The target is a Dps family protein of the ferritin superfamily, from Bacillales. Its binding site combines helical surface with two loop stretches.

Target sequence: MSNHLRAVMTGLDPAYAKRLADAFNVYLANLHVTLVKIHNFHWNVVGVDFFDFHKELDTVYEEINKEIDRVAERIKMLGFFPLGSMQEFVRNATLQEVPSMPYDTLTIAYLVANDFAATARYLHEVDKFVKETTDEFTINLIADALAFLEKYVWFFTAYLEKMNYPQVPKQ

Starting minibinder, 82 residues: MSAAELVDEIIRLVKEGGDREEAKRLARELFDRYGSKFLPLVVSLAFQQNKEYGIWMAREIARMDPEGAEQYREMAEAVAAQ

Co-folded model of the target and the binder:
Amino acid sequence: MSNHLRAVMTGLDPAYAKRLADAFNVYLANLHVTLVKIHNFHWNVVGVDFFDFHKELDTVYEEINKEIDRVAERIKMLGFFPLGSMQEFVRNATLQEVPSMPYDTLTIAYLVANDFAATARYLHEVDKFVKETTDEFTINLIADALAFLEKYVWFFTAYLEKMNYPQVPKQ
Amino acid sequence: MSAAELVDEIIRLVKEGGDREEAKRLARELFDRYGSKFLPLVVSLAFQQNKEYGIWMAREIARMDPEGAEQYREMAEAVAAQ
């Protein structure tokens, strides 16, 4: 129970801290699935705009890796264990892995935009209960994450529009 | 139906294990309207939802679109080897 007391030491409700840590572990699992997918696309991209996608996906990888560290450390600050094994990431992720094969740039743009949009929707739902509290640090952490995720949703949906494949909004 | 709506409906059928002849008909409509442009996306999404259905779809799309056939067969072979 000493790990669960850290949030109380800093003035957070322990039930809230548990709920947030559980929600962030799902997000952390999805970030790891995304990291692996971004590498798969970075290595296996084919077709038009190859050099641009090969390079941009490296930047996306770096941003995901930085976000992983921020989320895992917040879970630690709350007094809980971040998920730390490949099996735990796969079991807890809501995003799906994809096979190792050639990926054209339109397909990559679609898959990344949809994964980032789904992740952004998840964080908007988490933010609803976070905003009921005084946890300004987590509010700012979520805002920075949403800025990154929604920027790449914009970038990749703009590419889909360039390719005459405008996204249909999800339910 | 827009391109996106055609893709979404094909993938719904794949996900649910639905009527393969209907999925094929929708893929043909997509090919007739846009050529090869969106067929690699359909194949890729199908693999994500249902491996065996996706392999079948890739092979049917390869017969439908000779210009893209080598890539669809390569994708199906890569996935089948896993």
């Amino acid at each position: 129970m000493s790990n669960h007391l850290r949030a109380v030491m800093t003035g957070l409700d322990p039930a809230y801290a548990k709920r947030l840590a559980d929600a962030f572990n799902v997000y952390l699992a999805n970030l790891h699935v995304t990291l692996v997918k971004i590498h798969n696309f970075h290595w296996n991209v084919v077709g038009v705009d190859f050099f641009d996608f090969h390079k941009e996906l490296d930047t996306v990888y770096e941003e995901i890796n930085k976000e992983i560290d921020r989320v895992a450390e917040r879970i630690k600050m709350l007094g809980f264990f971040p998920l730390g094994s490949m099996q735990e990431f796969v079991r807890n992720a809501t995003l799906q892995e994809v096979p190792s094969m050639p990926y054209d740039t339109l397909t990559i743009a679609y898959l990344v935009a949809n994964d980032f949009a789904a992740t952004a929707r998840y964080l908007h739902e988490v933010d609803k209960f976070v905003k009921e509290t005084t946890d300004e640090f987590t509010i700012n952490l979520i805002a920075d994450a949403l800025a990154f995720l929604e920027k790449y949703v914009w970038f990749f949906t703009a590419y889909l529009e360039k390719m005459n494949y405008p996204q249909v909004p999800k339910q | 139906m827009s391109a996106a709506e055609l893709v979404d409906e094909i993938i719904r059928l794949v996900k649910e294990g639905g009527d393969r002849e209907e999925a094929k008909r929708l893929a043909r409509e997509l090919f007739d309207r846009y050529g090869s442009k969106f067929l690699p996306l359909v194949v890729s999404l199908a693999f994500q939802q249902n491996k065996e259905y996706g392999i079948w779809m890739a092979r049917e799309i390869a017969r439908m679109d000779p210009e893209g056939a080598e890539q669809y067969r390569e994708m199906a072979e890569a996935v089948a080897a896993q």

On the target, the site takes in the loop from Gln96 to Asp104, a helical patch of Leu106, Thr107, Tyr110 and Leu111, and the stretch from Met163 to Val168. All structures and binding effects here are computed predictions, not experimental findings. Each step applies one or more swaps to the working design, the best binder so far.

## Step 1: A4T/Q71I

Problem: Binder Ala4 rests against target Tyr165, and binder Gln71 grazes target Val46. Does the A4T/Q71I variant bind more tightly than the starting design?

Solution: No, predicted binding is essentially unchanged, so neither swap is kept. Ile71 meets target Pro102, while Thr4 leaves Tyr165 and only brushes target Pro166 and Gln167. Gain and loss may cancel.

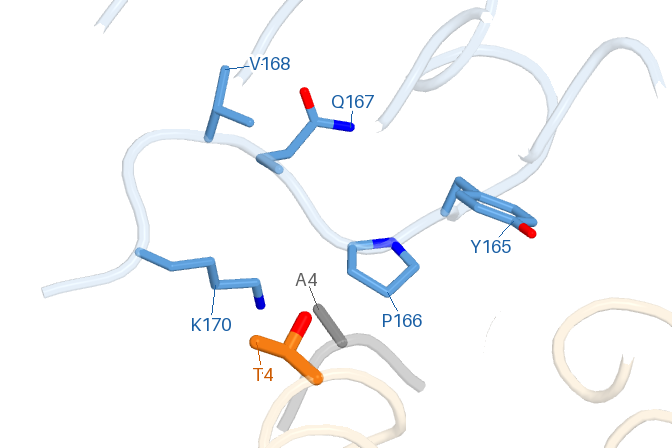
A4T near target Tyr165, Pro166 and Gln167, with the old side chain gray, the new one orange and target residues blue. Throughout, dashed lines are the polar contacts of just the one model drawn; a bond that most other predictions lack is treated as absent in the text.

## Step 2: A4Q/F47L

Problem: Binder Ala4 touches target Tyr165, and binder Phe47 covers target Pro99 and Met101. Which binds more tightly, A4Q/F47L or the working design?

Solution: Neither; they look equivalent in the prediction, and the working design stays. Gln4 contacts target Pro166 and Gln167, hydrogen-bonding to the latter's backbone, while Leu47 keeps only Met101. The exchanged contacts seem to bring no net benefit.

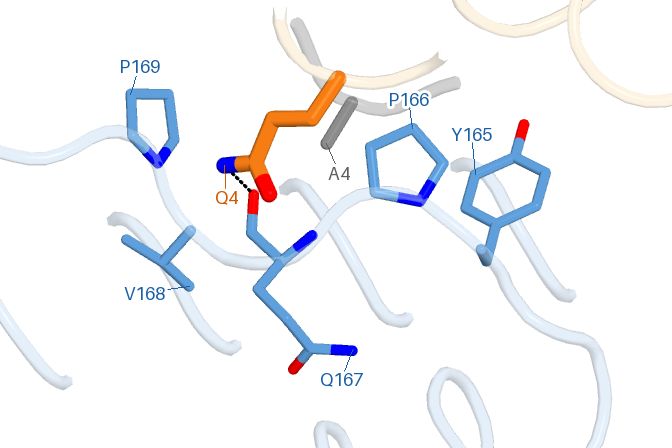
A4Q beside target Tyr165, Pro166 and Gln167.

## Step 3: E5K/L45S

Problem: Binder Glu5 has no lasting target contact, while binder Leu45 leans on target Tyr110. Is E5K/L45S predicted to be the better binder?

Solution: No, it is predicted far worse and is dropped. The variant cannot be placed reliably on the target. Small, polar serine probably leaves the tyrosine ring uncovered, though the charge reversal may contribute.

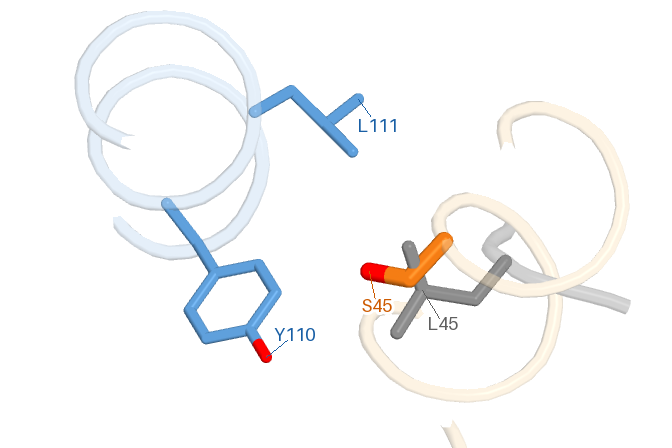
L45S beside target Tyr110 and Leu111.

## Step 4: K37W

Problem: Binder Lys37 lies against target Met163 and hydrogen-bonds to its backbone. Does the K37W variant hold on more tightly?

Solution: Seemingly not; its predicted grip loosens greatly, with no dependable bound arrangement. Lysine stays. A bulky, rigid indole probably cannot reproduce its flexible reach to that backbone.

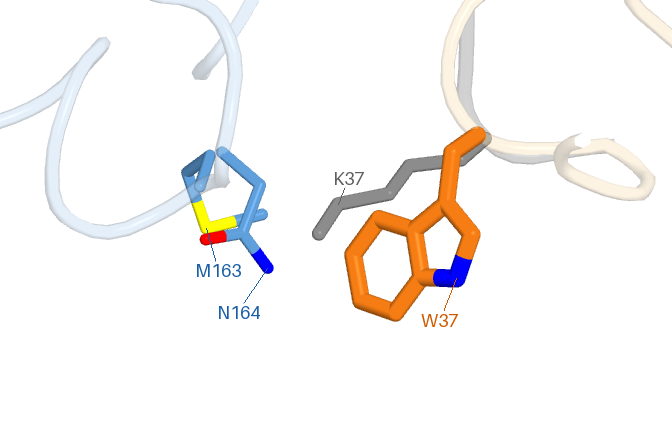
K37W laid onto the earlier design's pose, near target Met163 and Asn164.

## Step 5: L41W

Problem: Binder Leu41 nestles among target Leu106, Thr107, Tyr110 and Tyr165. Does L41W sacrifice binding strength?

Solution: Yes, much predicted strength is sacrificed, so leucine stays. No convincing complex emerges, suggesting that tryptophan fits this largely hydrophobic hollow poorly.

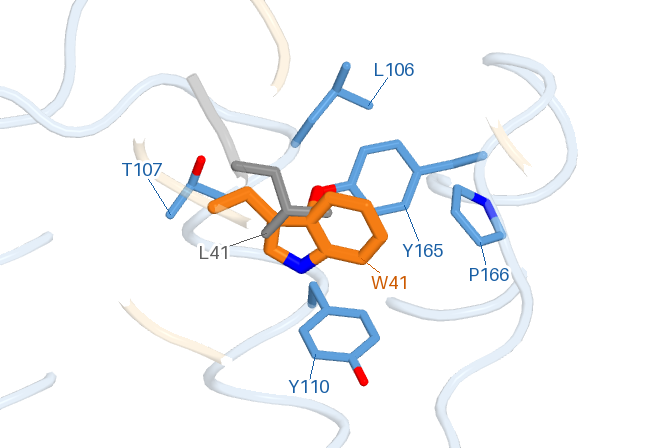
L41W among target Leu106, Thr107, Tyr110 and Tyr165.

## Step 6: E5D/V79A

Problem: Binder Glu5 lacks a steady partner, and binder Val79 touches target Pro99. Does E5D/V79A bind more tightly than the working design?

Solution: No; predicted binding is far weaker, and both swaps are discarded. The binder's placement becomes uncertain. Alanine may be too short to cover the proline, although that swap is not tested alone.

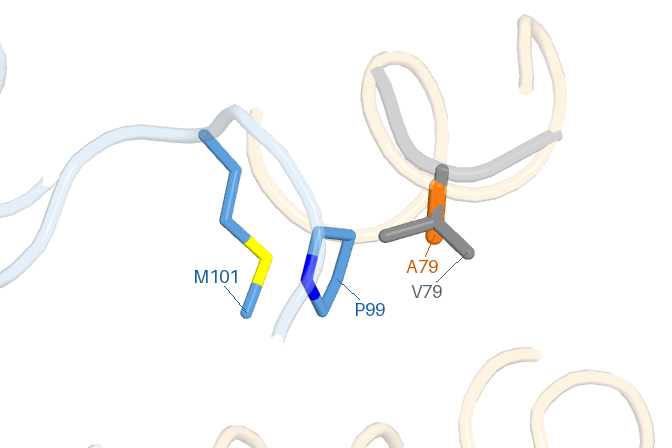
V79A near target Pro99 and Met101.

## Step 7: V7I/L41I/Q82K

Problem: Binder Val7 skims target Tyr165, Leu41 fills its hollow, and binder Gln82 touches target Pro99 and hydrogen-bonds to the Ser100 backbone. Which binds more tightly, V7I/L41I/Q82K or the working design?

Solution: The working design does, by a wide predicted margin, and it stays. The variant has no trustworthy docking. Isoleucine's early branching may misfit the hollow, but any of the swaps could be responsible.

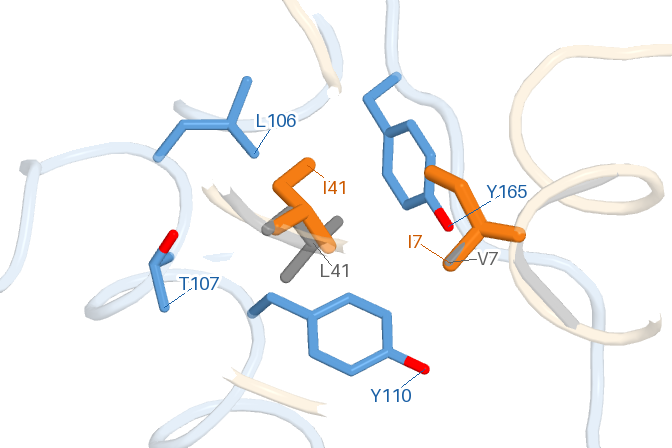
L41I and V7I laid onto the earlier design's pose, near target Leu106, Thr107, Tyr110 and Tyr165.

## Step 8: Q49E/M75V

Problem: Binder Gln49 hydrogen-bonds to target Gln96, and binder Met75 lies across target Met101 and Pro102. Is Q49E/M75V predicted to be the better binder?

Solution: Yes, predicted far better, and it becomes the working design. Glu49 has no steady contact, and Val75 meets target Pro99 and Met101. The binder shifts: its Leu45 reaches target Leu111, its Gln48 hydrogen-bonds to the target's Lys37, and its Gln82 loses the Ser100 bond. This reseating may explain the gain, but neither swap can take sole credit.

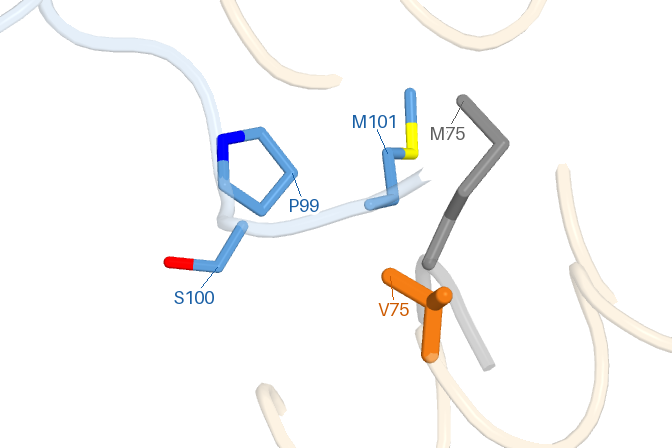
M75V near target Pro99, Ser100 and Met101, with the old binder laid onto the new pose.

## Step 9: L41W/V43L/Q48R

Problem: Binder Leu41 sits against target Thr107, Tyr110, Tyr165 and Pro166, and binder Val43 grazes target Met101. Binder Gln48 contacts target Lys37, Gln96 and Val98. Does L41W/V43L/Q48R hold on more tightly?

Solution: Seemingly not; its modelled grip loosens sharply, and the swaps are dropped. No reliable binding position appears. Given step 5, tryptophan is a likely cause, which leaves the other swaps hard to judge.

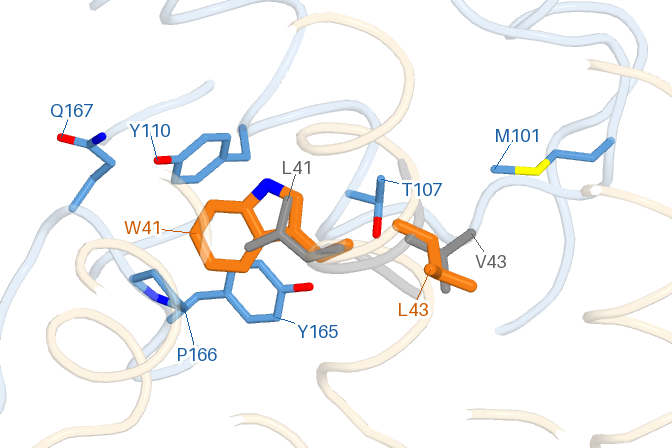
L41W and V43L laid onto the earlier design's pose, near target Met101, Thr107, Tyr110 and Tyr165.

## Step 10: Q48I

Problem: Binder Gln48 hydrogen-bonds to target Lys37 and rests on target Gln96 and Val98. Does Q48I sacrifice binding strength?

Solution: Yes, predicted strength is sacrificed, so the working design stands. Ile48 keeps Gln96 and Val98, adds target Leu111, and bonds to Gln96 through its own backbone. The binder shifts and gains contacts elsewhere, but losing the Lys37 bond and binder Leu45's contact with Leu111 may outweigh them.

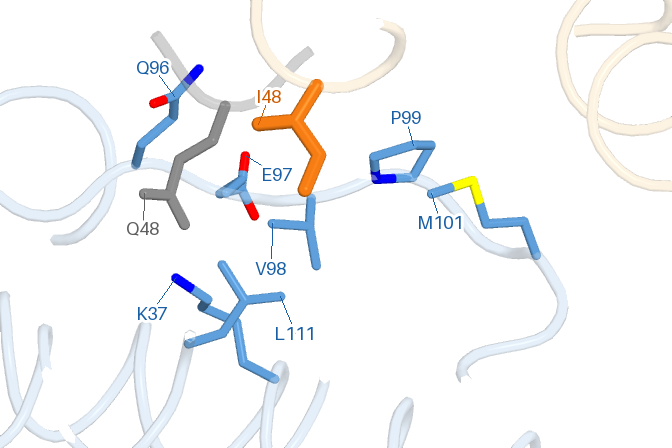
Q48I among target Lys37, Gln96, Val98 and Leu111.

## Step 11: Q71L

Problem: Binder Gln71 currently has no stable target contact. Does Q71L bind more tightly than the working design?

Solution: No; computed binding is much weaker, and the variant is set aside. Leu71 reaches target Pro102, but binder Phe47 loses target Met101. That trade does not clearly explain so large a drop.

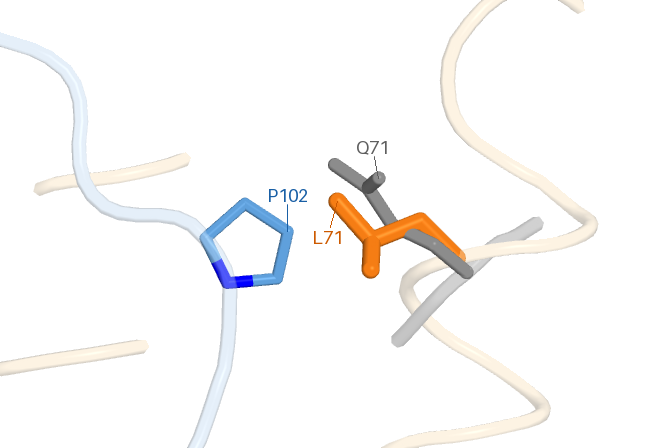
Q71L beside target Pro102.

## Step 12: F47L/Q48I/V75M

Problem: Binder Phe47 and Val75 both touch target Pro99 and Met101, while binder Gln48 engages target Lys37, Gln96 and Val98. Which binds more tightly, F47L/Q48I/V75M or the working design?

Solution: The variant is predicted to, and it becomes the working design. Leu47 meets target Met101, Ile48 meets target Gln96, Val98 and Leu111, and Met75 spans target Met101 and Pro102. The binder shifts, bringing its Ala4, Phe38 and Ser44 against target Tyr165, Asn164 and Thr107, respectively. Since Q48I alone fares worse, these side chains probably fit as a group.

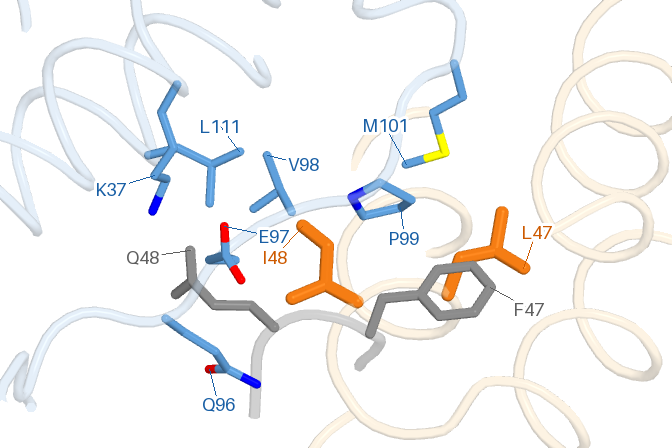
Q48I and F47L near target Gln96, Val98, Met101 and Leu111.

## Step 13: M57L

Problem: Binder Met57, in helix 4, makes no persistent target contact. Is M57L predicted to be the better binder?

Solution: No, predicted comparable, so methionine stays. Leu57 also finds no target partner, which probably explains the indifference.

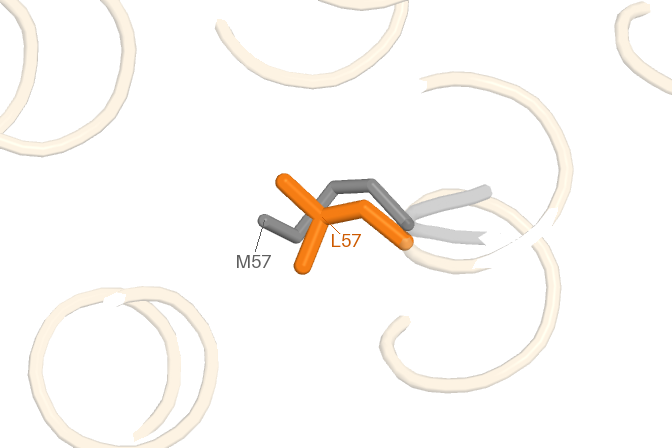
M57L, with no target residue close enough to draw.

## Step 14: Q71L

Problem: Binder Gln71 now brushes target Val46 and Asp104. Does the Q71L variant hold on more tightly?

Solution: Seemingly yes; predicted binding improves, and the swap is kept. Leu71 lies against target Pro102, and binder Leu41 regains target Leu106. The same proline contact accompanies a large loss in step 11, so its value likely depends on binder positions 47, 48 and 75 and the seating they produce.

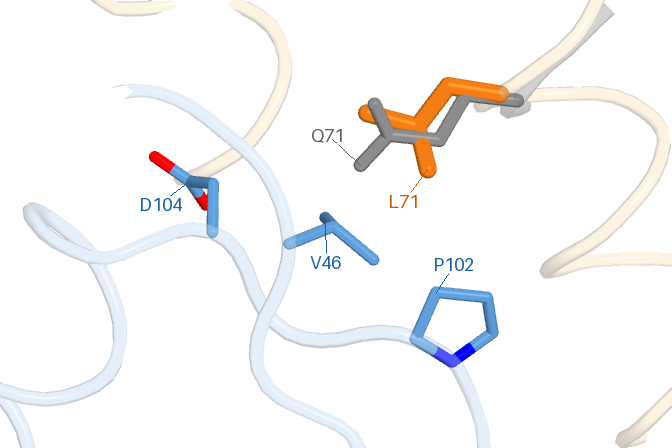
Q71L near target Val46, Pro102 and Asp104.

## Step 15: S44E/I48V

Problem: Binder Ser44 touches target Thr107, and binder Ile48 covers target Gln96, Val98, Pro99 and Leu111. Does S44E/I48V sacrifice binding strength?

Solution: Yes, predicted strength falls steeply, and both swaps are rejected. Glu44 contacts target Met101 and Tyr103 and hydrogen-bonds to target Thr107 and the Asp104 backbone. Val48 keeps Val98 and bonds through its backbone to Gln96, but loses Pro99 and Leu111. Burying a negative charge near Asp104, thinning the hydrophobic cover, or both may outweigh the new bonds.

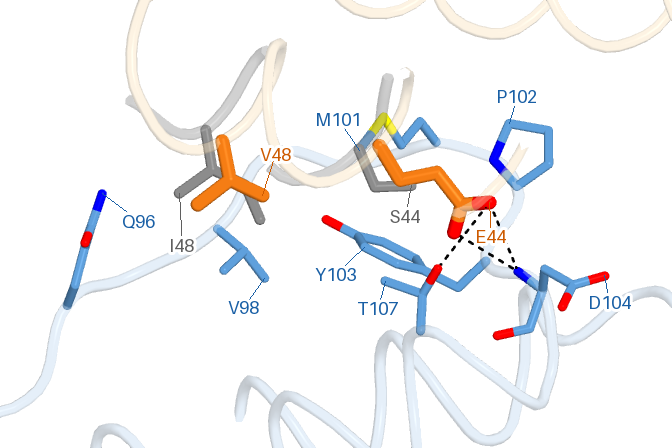
I48V and S44E near target Gln96, Val98, Met101, Asp104 and Thr107.

## What the target wants

The overall best design comes from step 14. It carries F47L/Q48I/Q49E/Q71L and is predicted to bind far better than the start.

Final sequence: MSAAELVDEIIRLVKEGGDREEAKRLARELFDRYGSKFLPLVVSLALIENKEYGIWMAREIARMDPEGAELYREMAEAVAAQ

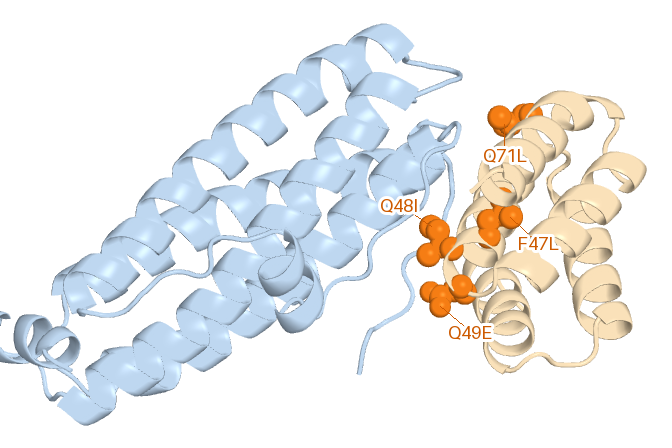
The whole final complex, with the target pale blue, the binder pale orange and side chains that differ from the start as orange spheres.

On binder helix 3, the predictions favor Leu41 and Leu45 against the target patch around Tyr110, Lys37 reaching the target Met163 backbone, and probably a small residue at 44. Along the target loop from Gln96 to Pro102, they favor a matched nonpolar set on the binder: Leu47 and Ile48, with Leu71, Met75 and Val79 from helix 5. Binder Glu49 is retained without a clear interface role, while positions 4 and 57 appear tolerant.

The predictions disfavor tryptophan at binder positions 37 and 41. Less certainly, since these swaps come with others, they disfavor isoleucine at 41, glutamate at 44 and smaller side chains at 45, 48 and 79. Added contacts alone do not ensure better predicted binding, so side chains facing the loop are best judged together with their neighbors.